Designing a minibinder against a Pseudomonas cyclophilin-like fold protein

The site on this Pseudomonas cyclophilin-like fold protein mixes tyrosine rings and aliphatic side chains with acidic and other polar groups. The chemical problem is to cover the greasy surfaces while giving polar atoms partners in exchange for the water they lose.

Target sequence: MALGLAHAVSASASDSQTAKSGEAKAPQEIPYMQMSVGERHYKIRLADTEAARAFSSLIPLTLEMADLNSNEKYVDLAVSLPKDASVPGTIKAGDVMLYGSKTLVVFYKTFKTPYSYTLIGNIENPDGLMQMLGSDDIRVVFSITKSQLDI

Starting binder, 90 residues: DEKDKVEVEEYEEDGKTFLDVLYRGKETLVELKEISPNKYEVLVEDKANIYKVFRMIRELARQYLGLSNVTITVKDLNSGQIYLVNIKEK

This is the structural model for those sequences.
């Protein structure tokens, strides 16, 4: 007899029928940031982390990023960001992360890692990113993408 | 760039080449192995921030080894992980 249907359904919702929360029922738009390499533009879906928020407050940034291990680009930021590091186990192409408190990393291949990172975000549609980024040092511009709500 | 200067003391011990590298105020001992002509492996045992180690290796390669447009293999003796460090001209 599994009547776990609880249907606690109604009860919970009614107490805040109107001002149920500051953010009311508005759909949440995922915050985005633009990453530009030359004339190519990529969208980064920002994580809900303090590091991502702090990084967002620094843009626009133009950064010269170095290549490591043919799978990532990295650079030290001028300021420290709040870190909350954990071991992801597997890095995925398009992941954007913070190592330590200052090293911004853009990954362009999928691989296993023993290291800890703080999540900043993920590049939307990372296919072909390896070919675009290449193996050289690269200039990357991070900028605010106007939200669809503002456009 | 003055902050990226490396200072290196090289010595041989038991048929191995060691470099004591001073970079940004930190000394790091590495073993340098020539795998084949003009191909190097750098062995390091350092618990520091891995990206700082890789920046040091880039400058070591450029300034001390005179290398450009090559890839150096770096082995972290603590974890056994192997990394490829691309050396490009400025």
């Amino acid at each position: 007899m599994a009547l776990g249907l609880a249907h606690a359904v109604s009860a919970s919702a009614s107490d805040s029928q109107t001002a149920k929360s500051g953010e009311a029922k508005a759909p949440q738009e995922i915050p985005y940031m633009q990453m530009s390499v030359g004339e190519r533009h990529y969208k980064i879906r920002l994580a809900d982390t303090e590091a991502a928020r702090a990084f967002s407050s620094l843009i626009p940034l133009t950064l010269e990023m170095a290549d490591l291990n043919s799978n990532e680009k990295y650079v030290d930021l001028a300021v420290s960001l709040p870190k909350d590091a954990s071991v992801p186990g597997t890095i995925k192409a398009g992941d954007v992360m913070l190592y330590g408190s200052k090293t911004l990393v853009v990954f362009y291949k999928t691989f296993k890692t023993p290291y800890s990172y703080t999540l900043i975000g993920n590049i939307e549609n990372p296919d072909g990113l390896m070919q675009m980024l290449g193996s050289d040092d690269i200039r990357v511009v991070f900028s605010i993408t106007k939200s669809q709500l503002d456009i | 760039d003055e902050k990226d200067k490396v200072e290196v003391e090289e010595y041989e011990e038991d048929g191995k080449t060691f470099l004591d590298v001073l970079y940004r105020g930190k000394e790091t001992l590495v073993e340098l192995k020539e795998i084949s002509p003009n191909k190097y492996e750098v062995l390091v045992e350092d618990k520091a921030n891995i990206y700082k180690v890789f920046r040091m290796i880039r400058e070591l390669a450029r300034q001390y080894l005179g290398l450009s447009n090559v890839t150096i293999t770096v082995k972290d003796l603590n974890s056994g992980q192997i990394y490829l460090v691309n050396i490009k001209e400025k």

Structures and binding outcomes alike are computer predictions, with nothing measured. Each round makes one or more swaps in the parent, the best binder so far, and is judged against it.

1. Problem: Briefly, what does arginine in place of Leu84 do to binding? Solution: It has essentially no predicted effect, and the parent stays. Either residue, on binder strand 6, hydrogen bonds to target Asn69 through its backbone, which probably explains why the side chain matters little.

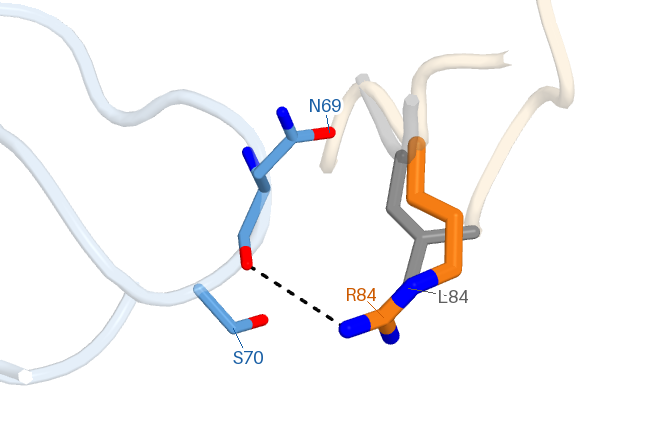
Arginine (orange) in place of Leu84 (gray), with target Asn69 and Ser70 (blue). These views use one predicted model apiece and draw its polar contacts as dashes; the text goes by what most predictions agree on, which may be fewer bonds.

2. Problem: Does histidine in place of Phe54 leave affinity unchanged? Solution: No, predicted affinity rises greatly, and this becomes the parent. On binder helix 1, phenylalanine only rests against target Leu68. Histidine keeps that contact, packs against target Tyr74, and hydrogen bonds to both Tyr74 and the target's Asp67 backbone. A ring with polar atoms seems to suit this spot, even though binder Ile50 loses target Tyr99 and binder Tyr83 loses target Tyr115.

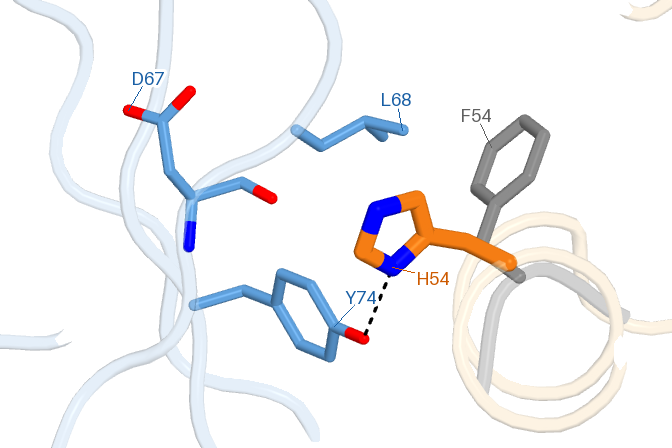
Histidine in place of Phe54, with target Asp67, Leu68 and Tyr74.

3. Problem: Does leucine in place of Arg55 damage the interface? Solution: Yes, binding is expected to suffer, so arginine stays. This helix position trades a salt bridge with target Asp76 for packing against target Tyr74, apparently a poor exchange.

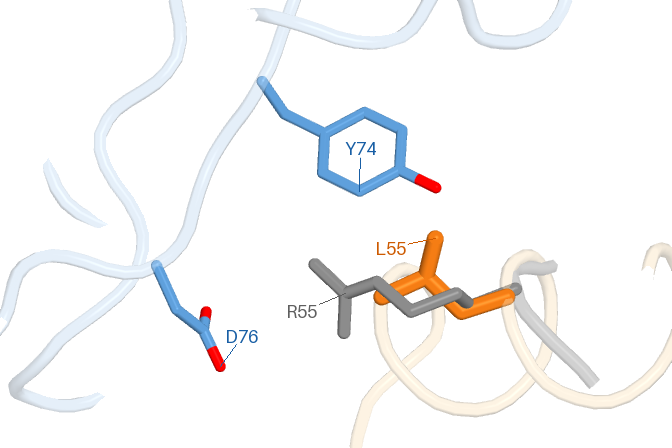
Leucine in place of Arg55, with target Tyr74 and Asp76.

4. Problem: Is threonine in place of Asn49 a gain, a loss or a wash? Solution: It is a large predicted loss, and is dropped. Both residues lie against target Tyr99 from the loop before helix 1. Elsewhere, binder Gln81 loses touch with target Pro114, but the contacts do not readily explain so large a fall.

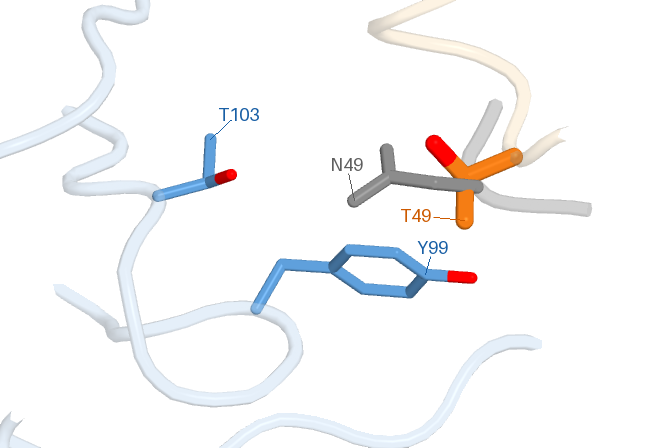
Threonine in place of Asn49, with target Tyr99 and Thr103.

5. Problem: If the binder carries lysine in place of Leu29, glutamine in place of Thr73 and asparagine in place of Ser79, does binding strengthen? Solution: Yes, modelled binding strengthens, and all three enter the parent. Binder positions 29 and 73, on strands 3 and 5, make no lasting target contact before or after. Loop position 79 goes from grazing target Tyr115 to hydrogen bonding with it. That bond may contribute, but no swap is tested alone.

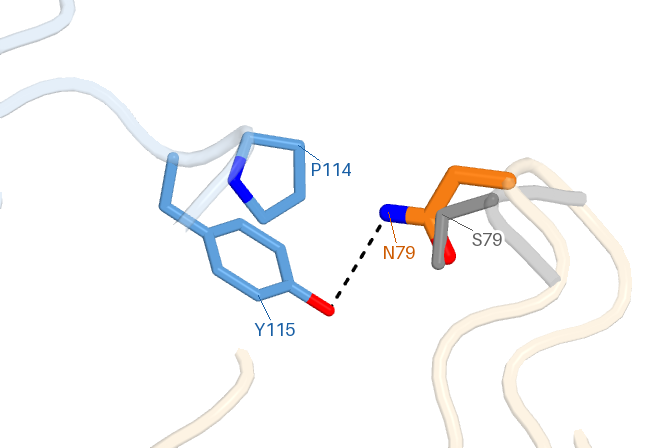
Asparagine in place of Ser79, with target Pro114 and Tyr115.

6. Problem: In short, how does lysine in place of Gln81 affect binding? Solution: It badly impairs predicted binding, so glutamine stays. Glutamine, on strand 6, packs against target Pro114 and Tyr115, which lysine only brushes. A neutral amide probably sits better on these rings than a charge does, and a new hydrogen bond from binder Tyr83 to target Tyr115 does not compensate.

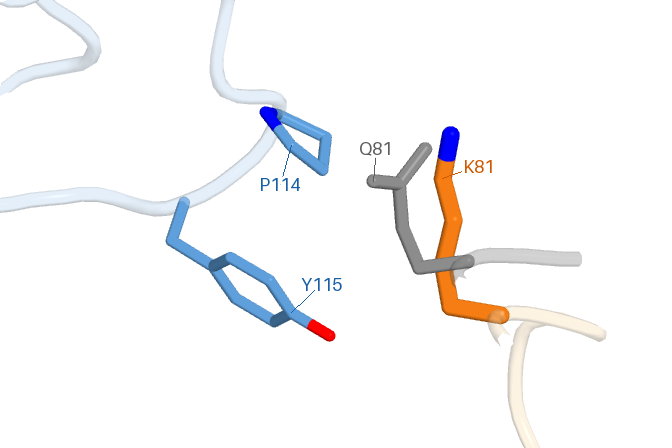
Lysine in place of Gln81, with target Pro114 and Tyr115.

7. Problem: Is affinity intact with methionine in place of Tyr51, asparagine in place of binder Asp76 and valine in place of Asn79? Solution: No, computed affinity drops sharply, and the parent stands. From helix 1, Tyr51 nestles among target Leu68, Glu72, Tyr74, Tyr99, Thr103, Val105 and Tyr117, hydrogen bonding to Glu72 and Tyr117. Binder Asp76, on strand 5, skims target Tyr115, to which Asn79 bonds. The variant has no reliable placement, so its contacts are unknown, and the loss cannot be assigned to one swap.

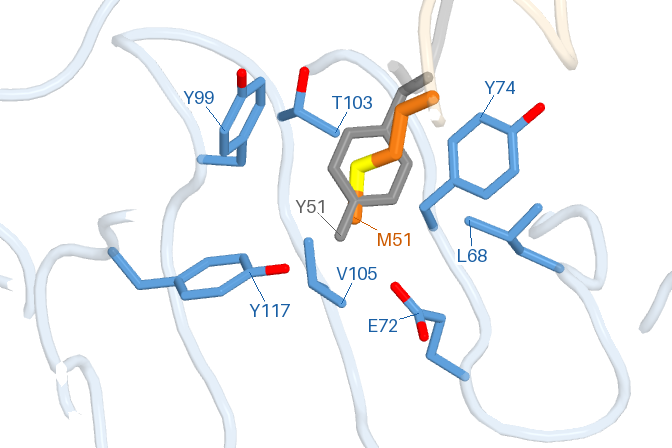
Methionine in place of Tyr51, with target residues including Leu68, Glu72 and Tyr117.

8. Problem: Does histidine in place of Tyr51 harm the interface? Solution: Yes, predicted binding suffers greatly, so tyrosine stays. Histidine still bonds to target Glu72 and touches target Tyr74, Tyr99 and Thr103, but loses target Leu68, Val105 and Tyr117. The smaller ring apparently underfills the pocket.

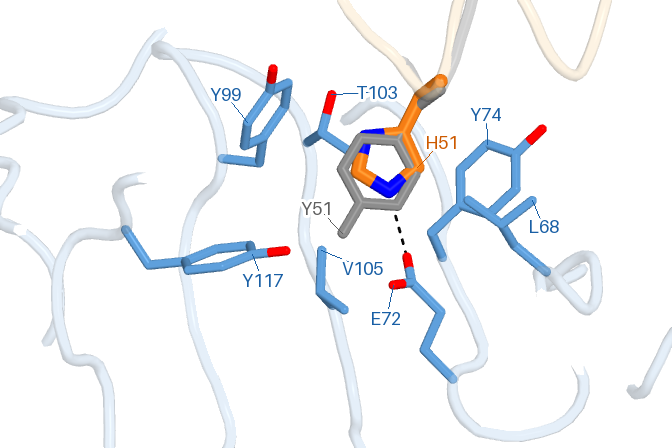
Histidine in place of Tyr51, with target residues including Glu72, Val105 and Tyr117.

9. Problem: Take asparagine in place of Tyr51, tyrosine in place of Arg58 and isoleucine in place of Lys88: gain, loss or wash? Solution: It is a large computed loss, and none is kept. In the parent, Tyr51 fills its pocket, helix residue Arg58 pairs with target Asp137, and loop residue Lys88 grazes target Ser135 and Asp136. The variant cannot be placed with confidence, though round 8 suggests that losing Tyr51 could be enough to explain the fall.

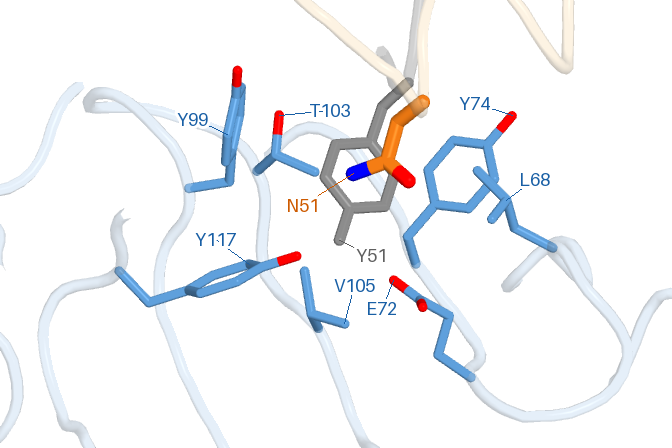
Asparagine in place of Tyr51, laid onto the parent's pose, with target residues including Glu72, Tyr74 and Tyr117.

10. Problem: With glutamine in place of Arg58, does binding get stronger? Solution: No, predicted binding stays about the same, and the parent remains. Glutamine gives up the salt bridge to target Asp137 and finds no steady partner. Some packing shifts elsewhere, and binder Arg55 picks up that aspartate, which may cushion the change.

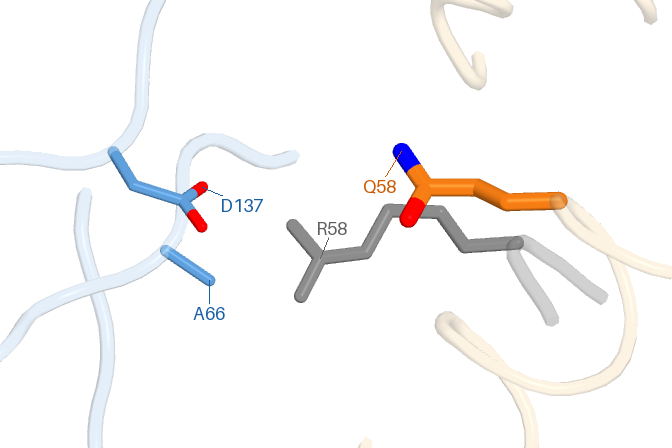
Glutamine in place of Arg58, with target Ala66 and Asp137.

11. Problem: Briefly, what does aspartate in place of Asn79 do? Solution: It severely impairs modelled binding, and is discarded. The hydrogen bond to target Tyr115 disappears, with no stable contact replacing it. The two side chains have similar shapes, so the added charge or the missing amide donor is the likely cause.

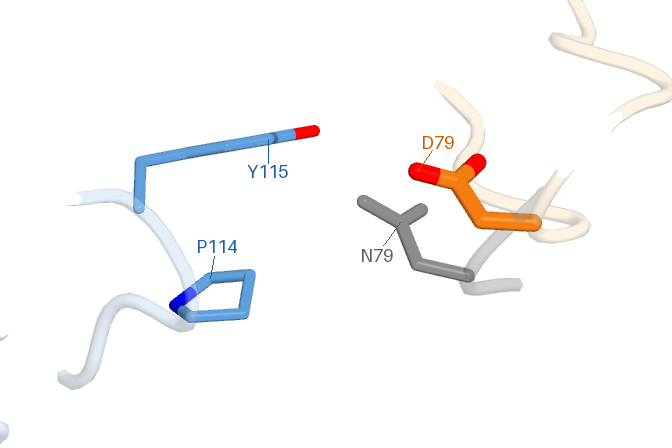
Aspartate in place of Asn79, with target Pro114 and Tyr115.

12. Problem: Is affinity preserved with arginine in place of Tyr51, glutamate in place of Arg55 and arginine in place of Lys88? Solution: No, predicted affinity falls steeply, and the parent stays. No trustworthy bound arrangement emerges. Lys88 makes only glancing contact in the parent, so the likelier causes are losing the pocket tyrosine and putting an acid where Arg55 pairs with target Asp76, though these effects are not separated.

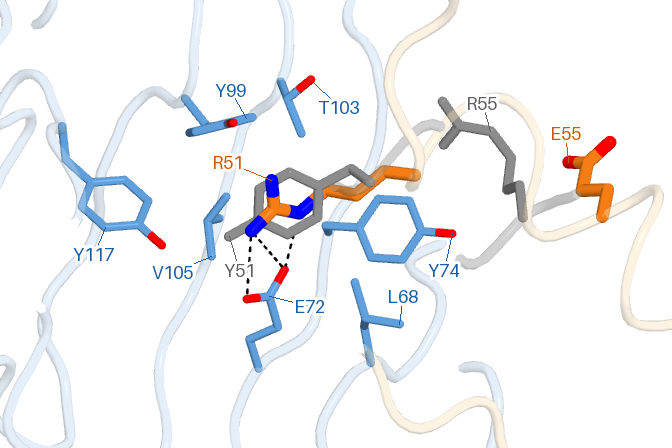
Arginine in place of Tyr51 and glutamate in place of Arg55, with target residues including Glu72, Tyr74 and Tyr99.

13. Problem: Does proline in place of Ile50 damage the interface? Solution: No, binding is expected to hold about level, and the parent keeps isoleucine. Proline retains the contact with target Tyr115 and adds target Tyr99. It is probably tolerated because it is nonpolar and sits at the start of helix 1, where its ring disturbs little.

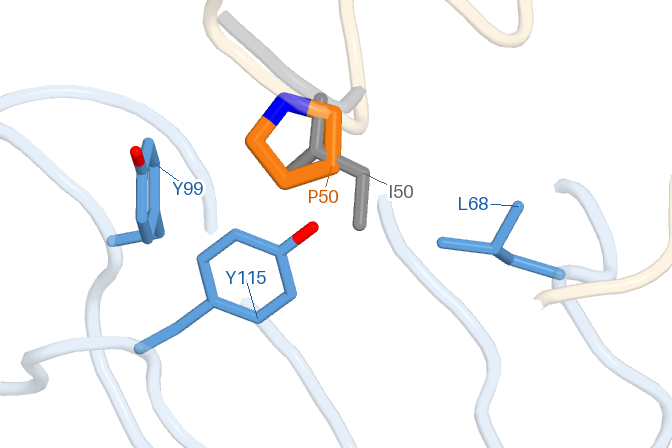
Proline in place of Ile50, with target Leu68, Tyr99 and Tyr115.

14. Problem: Consider phenylalanine in place of His54, lysine in place of Asn79 and phenylalanine in place of Tyr83: gain, loss or wash? Solution: It is a predicted loss, and none carries forward. Phe54 keeps only target Leu68, forfeiting histidine's hydrogen bonds, and Lys79 leans on target Tyr115 without bonding. Phe83 holds target Leu68 and Asn69 and adds Tyr115, which binder Ile50 releases. The lost hydrogen bonds plausibly matter, as round 2 suggests, but each swap's share is unknown.

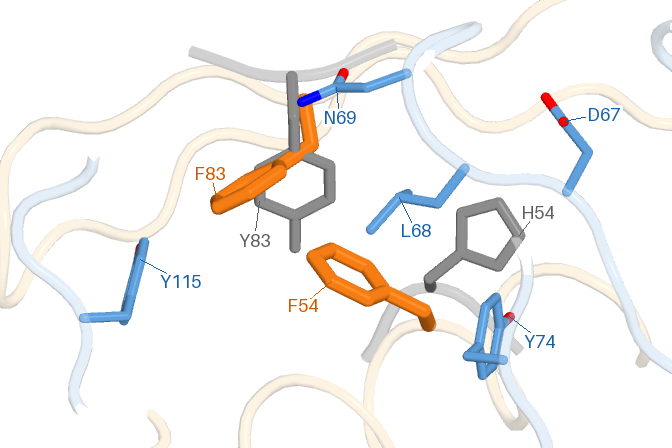
Phenylalanine in place of both His54 and Tyr83, with target Asp67, Leu68, Asn69, Tyr74 and Tyr115.

15. Problem: If the binder carries isoleucine in place of Val30, does binding strengthen? Solution: Yes, computed binding strengthens, and this becomes the parent. Neither residue, on strand 3, steadily touches the target, but binder Ile50 gains contact with target Leu68. The extra carbon may act indirectly by adjusting the binder's own packing.

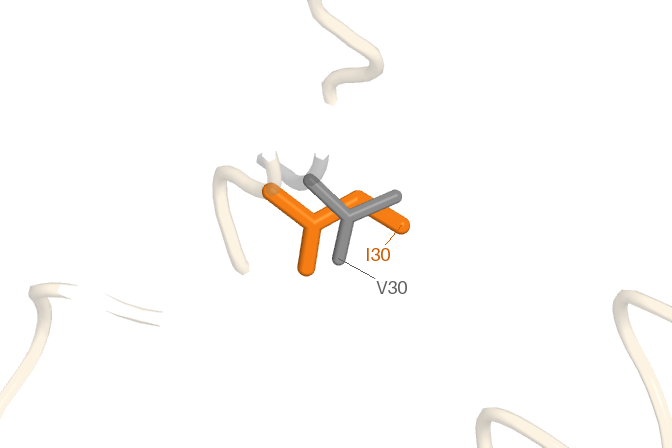
Isoleucine in place of Val30, with no target residue near enough to draw.

16. Problem: In short, how does histidine in place of Tyr83 affect binding? Solution: It greatly impairs predicted binding, so tyrosine stays. From strand 6, tyrosine covers target Leu68 and Asn69. Histidine touches and hydrogen bonds to target Asn69 and Tyr115, but the binder shifts, and both this position and binder Ile50 lose Leu68. The new bonds seem not to repay the lost nonpolar contact.

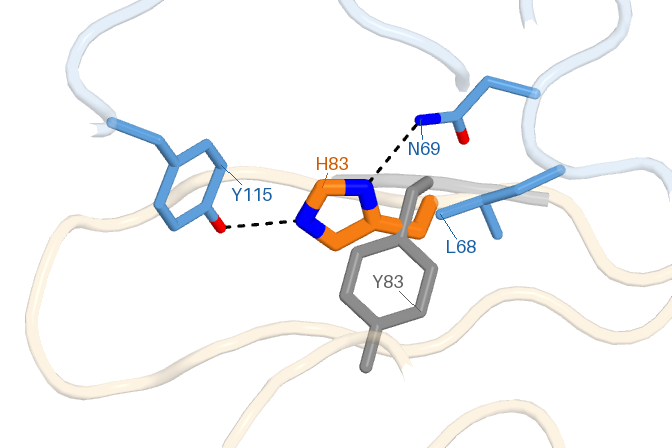
Histidine in place of Tyr83, with the parent laid onto the variant's pose, beside target Leu68, Asn69 and Tyr115.

17. Problem: Does isoleucine in place of Tyr51 leave affinity intact? Solution: No, predicted affinity drops sharply, and the parent stands. The variant has no dependable placement to inspect. Isoleucine lacks both the ring and the hydroxyl available to target Glu72 and Tyr117, suggesting that greasiness alone does not satisfy this pocket.

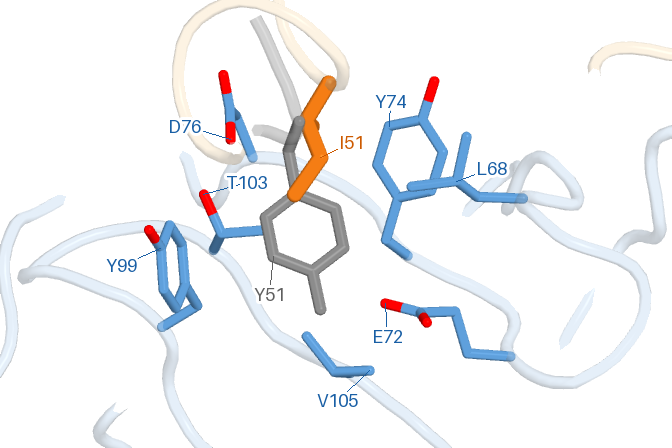
Isoleucine in place of Tyr51, with target residues including Leu68, Glu72 and Tyr74.

The best design comes from round 15 and carries Lys29, Ile30, His54, Gln73 and Asn79. It is predicted to bind far better than the start, with a confidently modelled interface.

Final sequence: DEKDKVEVEEYEEDGKTFLDVLYRGKETKIELKEISPNKYEVLVEDKANIYKVHRMIRELARQYLGLSNVTIQVKDLNNGQIYLVNIKEK

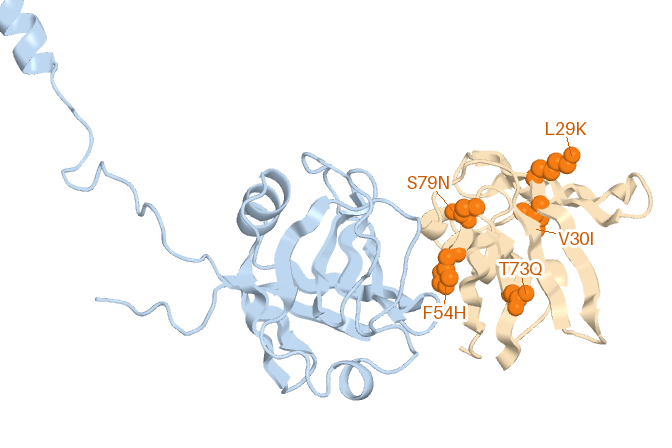
The final complex, with the target pale blue, the binder pale orange and side chains that differ from the start as orange spheres.

The predictions favor a binder helix with tyrosine at 51, filling the pocket and bonding to target Glu72 and Tyr117; histidine at 54, bonding to target Tyr74 and the Asp67 backbone; and arginine at 55, opposite target Asp76. On binder strand 6, they favor glutamine at 81 against target Pro114 and Tyr115, tyrosine at 83 over target Leu68, and backbone pairing from 84 to target Asn69. They also prefer binder Asn49, Ile30 and Asn79 for less certain reasons: in the final model, it is binder Asp76 rather than Asn79 that bonds to target Tyr115.

Binder positions 50, 58 and 84 tolerate the single swaps tried. The predictions disfavor replacing Tyr51, removing the positive charge at 55, and introducing threonine at 49, aspartate at 79, lysine at 81 or histidine at 83.